# Redesigning a minibinder for a thioesterase domain-containing protein

The target is a thioesterase domain-containing protein from Parvularcula bermudensis.

Target sequence: MGDWPGGMPPFLARVEGGEFEGWYTLVDAPNFAQFAGPFYFSFDEEDNAPVAAMALAAHHQNLGGTGHGGALMTFVDMAAFHTITPEVPDWKAVTVGVSCDFVGAGPIGGVLRCKGEILRAGGRSLFTRGLVTAAGAPVLNWSAHLMRMPTKGRG

Starting binder sequence: LSADFDPEEMRKETLEDLKNSPNAPLGIEQIERLGIQDNYEAYLFLRAQGFSEDDADDIVTVVVLNRILEARQ

All structures and outcomes here come from comparing computationally predicted interfaces, not from measurement.

## E13D and Y43V

It seems that E13D and Y43V, placed in the starting binder, favor predicted binding. On binder helix 3, valine gives up tyrosine's hydrogen bond to target R120 but still rests against R120 and F127. Binder Y40 now also reaches that arginine, so the smaller residue may let its neighbors settle. In helix 1, D13 only grazes target R124, much as E13 did. Neither change is tested alone, and both enter the parent sequence, the best design so far.

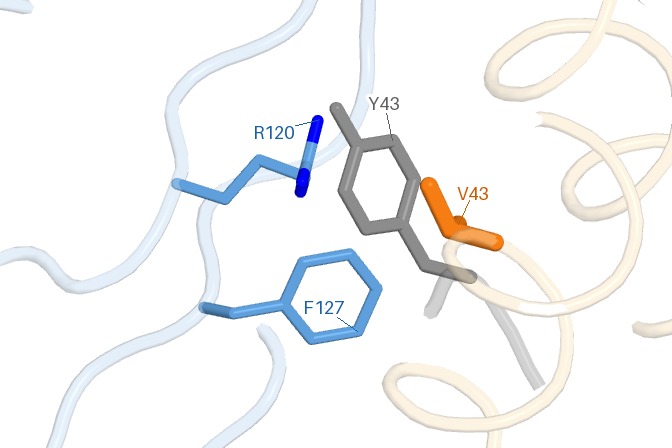
Y43V beside target R120 and F127, with the old side chain gray, the new one orange and the target's residues blue. Only one of the repeated predictions is pictured each time, with dashes for its possible hydrogen bonds; the text follows the consensus of the predictions, so the two can differ.

## D4N, D13E and L44R

Looking at D4N, D13E and L44R, the predicted binding verdict is unfavorable. In the binder's N-terminal loop, D4 forms a salt bridge with target K152, whereas neutral N4 merely brushes target M149. Binder positions 13 and 44 make little contact either way. The lost charge pair may matter, as may the packing lost between binder Y40 and target R120, and binder V64 and target V96. The parent sequence stands.

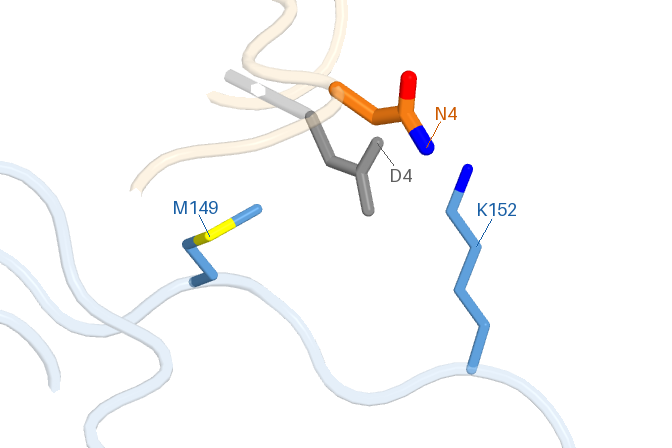
D4N with target M149 and K152.

## N39S and D57R

Where N39S and D57R are made, the binder's predicted affinity falls sharply. In the parent sequence, N39 hydrogen-bonds to target H145, and D57 on helix 4 to the target backbone from G123 to S125. The variant cannot be placed reliably, but serine may be too short, and arginine is probably a poor fit beside an arginine-bearing turn. Both changes are dropped.

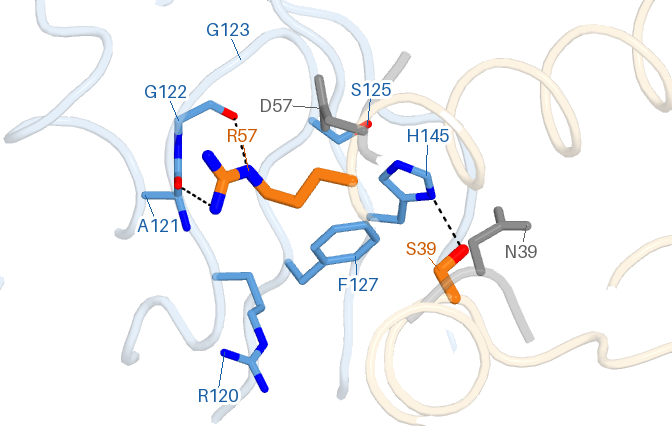
D57R and N39S with target R120 to G123, S125, F127 and H145.

## F5Y, M10A and Y40Q

F5Y, M10A and Y40Q, placed in the parent sequence, seem strongly unfavorable to modelled binding. Each alters a hydrophobic contact: binder F5 with target V94, M10 with target M147 and P150, and Y40 with target L119, R120 and F127. Loss of nonpolar surface is a plausible cause, though the variant's geometry is too uncertain to tell. None is kept.

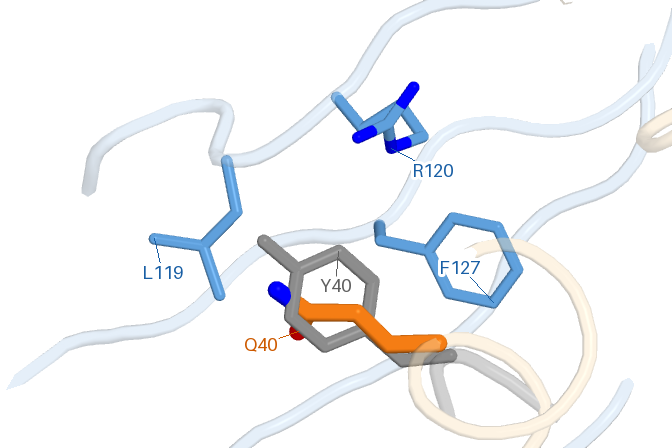
Y40Q with target L119, R120 and F127, the variant laid onto the parent's pose.

## T14E, Y40F and V43Y

For T14E, Y40F and V43Y, the computed verdict on binding is unfavorable. The variant replaces a threonine that hydrogen-bonds to target R124, removes the hydroxyl of binder Y40, and restores a bulky ring beside target R120 and F127. No dependable arrangement emerges to separate these effects, and the parent sequence stays.

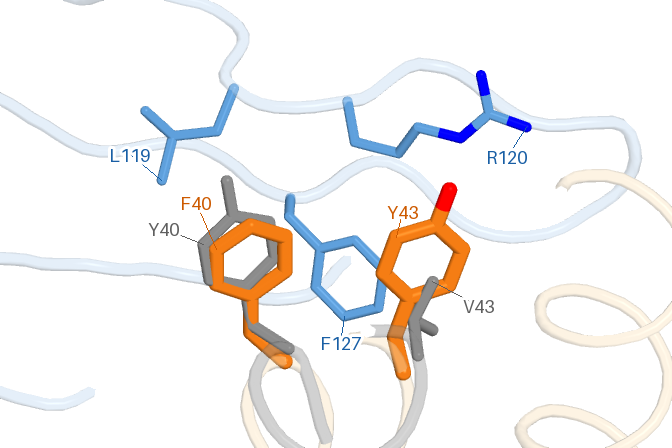
Y40F and V43Y with target L119, R120 and F127.

## L1M, R47E and D58N

With L1M, R47E and D58N, predicted affinity climbs. Binder R47 holds a positive charge near target R120, and glutamate turns that repulsion into a salt bridge. This may outweigh the salt bridges lost between binder D58 and target R124, and binder E53 and target R120. At the N-terminus, methionine retains leucine's packing against target W91 but not F81. All three changes go forward.

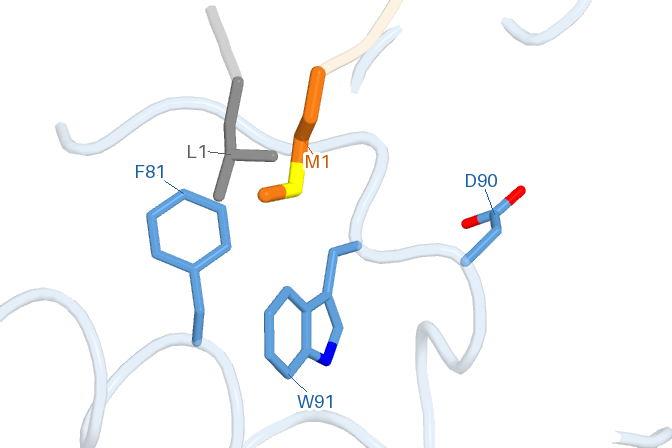
L1M with target F81, D90 and W91.

## D57N

It seems that D57N alone is favorable to predicted binding. Asparagine keeps aspartate's hydrogen bonds to the backbone of target R124 and S125, while its packing shifts from target G122 and R124 to G123 and S125. Binder N58 gains a hydrogen bond to the target R124 backbone, and binder T61 to target S125, although binder T14 loses its own to R124. An amide, which both donates and accepts, may seat helix 4 better against this turn. N57 joins the parent sequence.

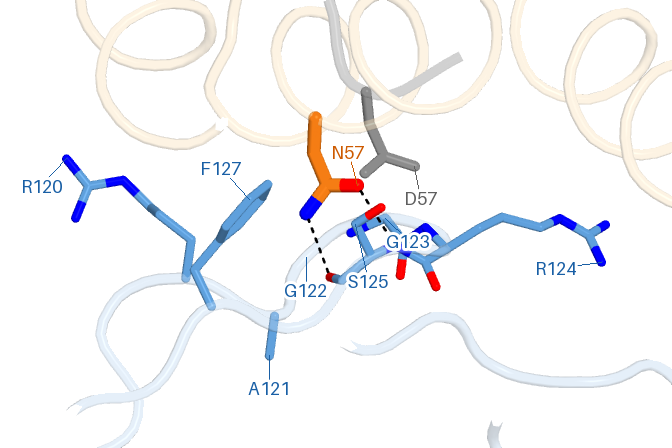
D57N with target R120 to S125 and F127.

## S2F and D4F

Looking at S2F and D4F, the modelled binding verdict is unfavorable. Binder F2 finds target W91, but F4 only skims target M149, as both original residues do. Meanwhile binder N57 loses its hydrogen bond to the target R124 backbone, perhaps a greater loss than the new aromatic contact repays. The variant is set aside.

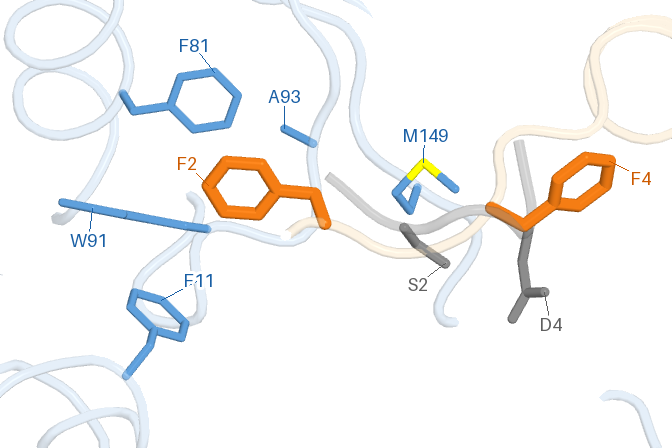
S2F and D4F with target F11, F81, W91, A93 and M149.

## Y40I and N57T

Where Y40I and N57T are made, expected affinity drops steeply. Isoleucine still covers target L119, R120 and F127 but cannot make tyrosine's hydrogen bond to R120. The shorter, branched threonine lies against target A121, G122 and F127 without asparagine's backbone bonds. Binder N39 also loses hold of target H145. These lost polar anchors probably explain the result, and neither change is retained.

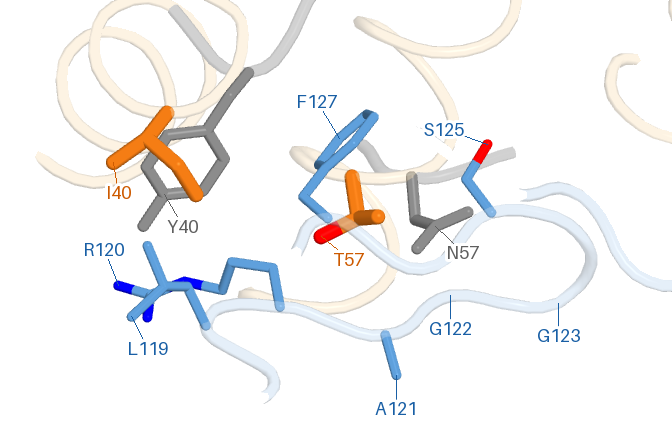
N57T and Y40I with target L119 to G123, S125 and F127.

## T14D and D17K

In the parent sequence, T14D and D17K appear unfavorable to predicted binding. Both sit on helix 1, facing target R124. D14 gains a salt bridge to it, but K17 replaces an existing bridge with a like charge, and binder N57 loses its bond to that arginine's backbone. The lysine's repulsion may cancel any benefit from the new acid. The parent sequence is unchanged.

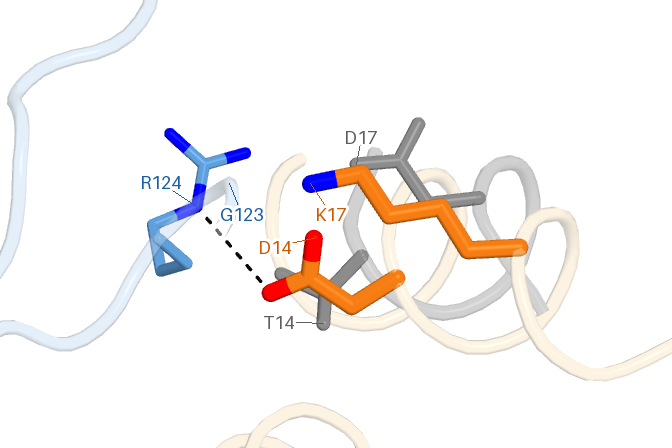
T14D and D17K with target G123 and R124.

## E53Y

For E53Y, the predicted binding verdict is strongly unfavorable. On helix 4, tyrosine preserves glutamate's packing against target R120 and adds target A121, while binder D54 loses contact with target G122. These modest shifts do not explain so large a penalty, though a negative charge near R120 may help even without a salt bridge. E53 stays.

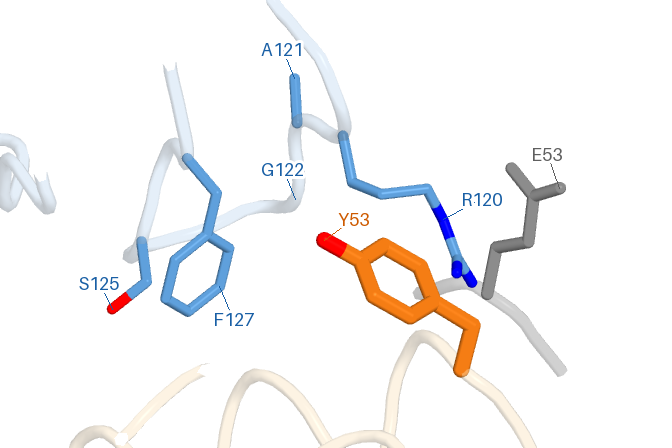
E53Y with target R120, A121, G122, S125 and F127.

## Y40E

With Y40E, computed affinity falls a long way. Glutamate still touches target R120 and F127, but loses tyrosine's contact with target L119 and its hydrogen bond to R120, and forms no salt bridge in return. This position apparently needs a broad ring over the hydrophobic strand surface more than it needs a charge. Y40 is retained.

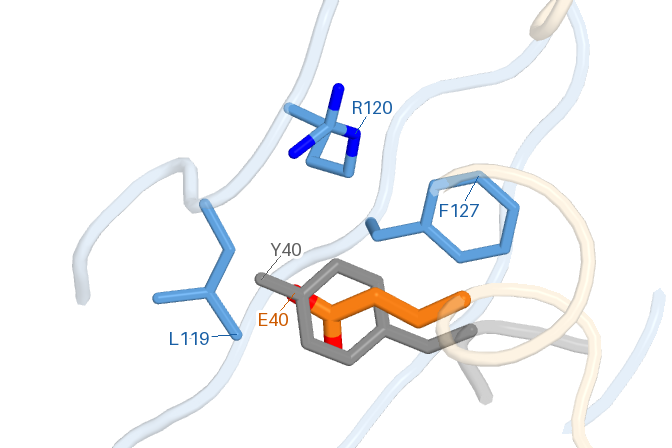
Y40E with target L119, R120 and F127.

## E47Q

It seems that E47Q is highly unfavorable to predicted binding. Glutamine is about the size of glutamate and still hydrogen-bonds to target R120, but the salt bridge is gone. With no other contact changing, this points to the charge itself, and suggests that R47E contributed to the earlier gain. The parent sequence keeps E47.

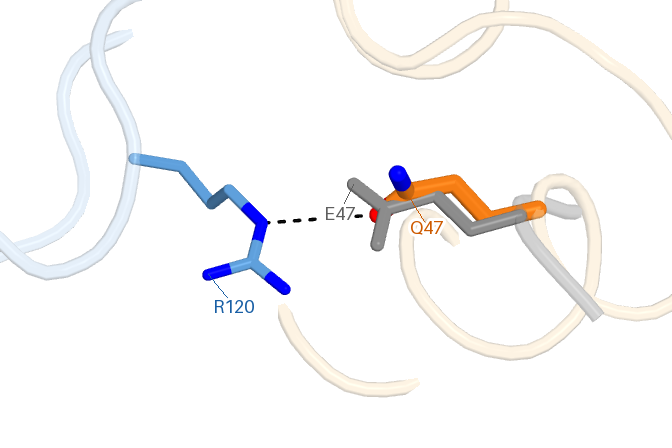
E47Q with target R120.

## M1L, V43Y and E47I

Looking at M1L, V43Y and E47I, the computed binding verdict is heavily unfavorable. Binder residue 1 makes only glancing contact in either form, and Y43 adds packing against target R120. I47, however, loses the salt bridge to that arginine and finds no stable partner. Given E47Q, the missing charge is the likeliest cause, though the others may contribute. All three are discarded.

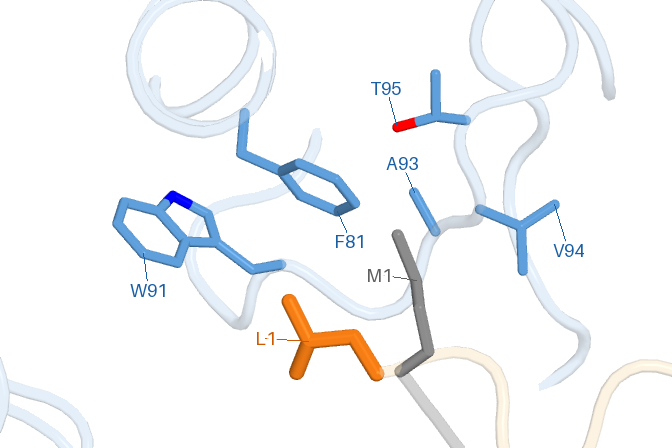
M1L with target F81, W91, A93, V94 and T95.

## S2K and F5L

Where S2K and F5L are made, predicted affinity declines. Binder S2 lightly touches target M149, while lysine has no lasting contact. F5 rests on target V94, which leucine only brushes, so the smaller side chain may anchor the N-terminal loop less well. Neither change goes forward.

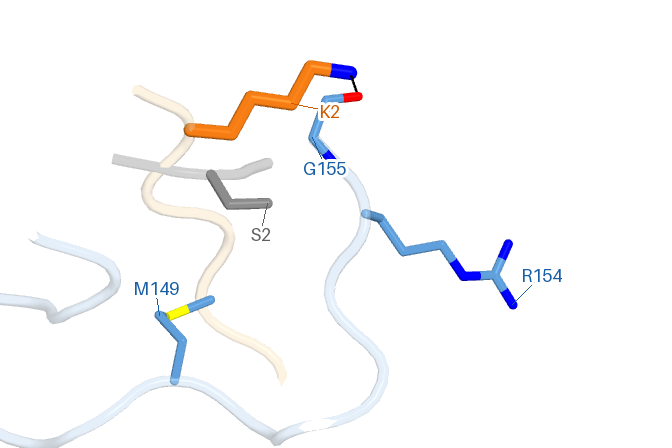
S2K with target M149, R154 and G155.

## N39H and D54F

N39H and D54F, placed in the parent sequence, seem favorable to modelled binding. Histidine keeps asparagine's packing against target F127 and H145 and its hydrogen bond to H145, and its ring may suit these aromatic neighbors better. F54 only grazes target G122 and G123, whereas D54 sits against G122. Elsewhere, binder M10 and T61 gain contact with target R124, and M10 with target M149. The credit cannot be divided, and both changes are kept.

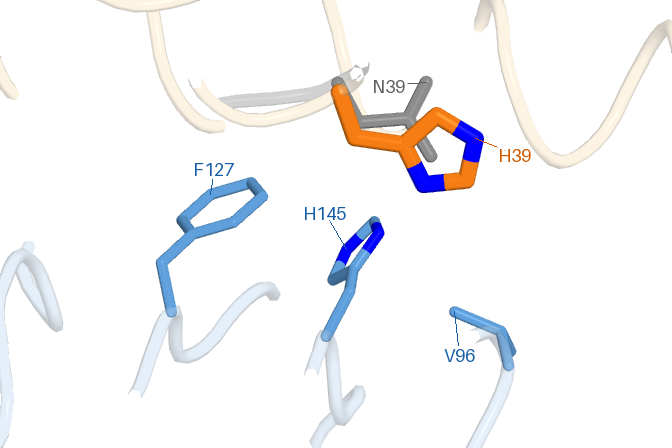
N39H with target V96, F127 and H145.

## The resulting design and what the target wants

This last variant is the best overall and is predicted to bind far better than the starting binder. It carries L1M, E13D, N39H, Y43V, R47E, D54F, D57N and D58N.

Final sequence: MSADFDPEEMRKDTLEDLKNSPNAPLGIEQIERLGIQDHYEAVLFLEAQGFSEFDANNIVTVVVLNRILEARQ

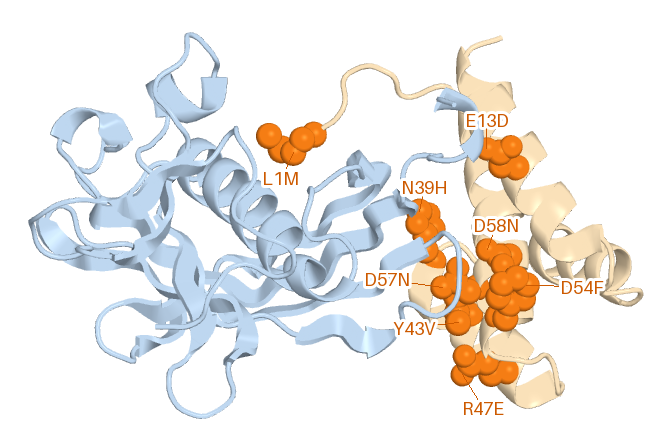
The final complex, with the target pale blue, the binder pale orange and the side chains that differ from the start as orange spheres.

The predictions favor a binder built around target R120 and the turn that follows it. Single changes give the clearest evidence. They support an acid at binder position 47 to pair with R120, tyrosine at 40 to cover target L119 and F127 while hydrogen-bonding to R120, glutamate over tyrosine at 53, and asparagine at 57 to engage the backbone of target R124 and S125.

Combined changes give more tentative support to histidine at binder position 39 against target H145, a compact valine at 43 against target F127, and an acid at 17 opposite target R124. They also favor keeping the hydrophobic contacts of binder F5 with target V94, and binder M10 with target M147 and P150.

The predictions disfavor positive charges facing target R120 or R124, smaller or acidic replacements for binder Y40, and changes that loosen the backbone hydrogen bonds of binder N57. Negative charge is favored only in particular places: near the same target arginines, binder position 47 does better with an acid and position 57 with an amide.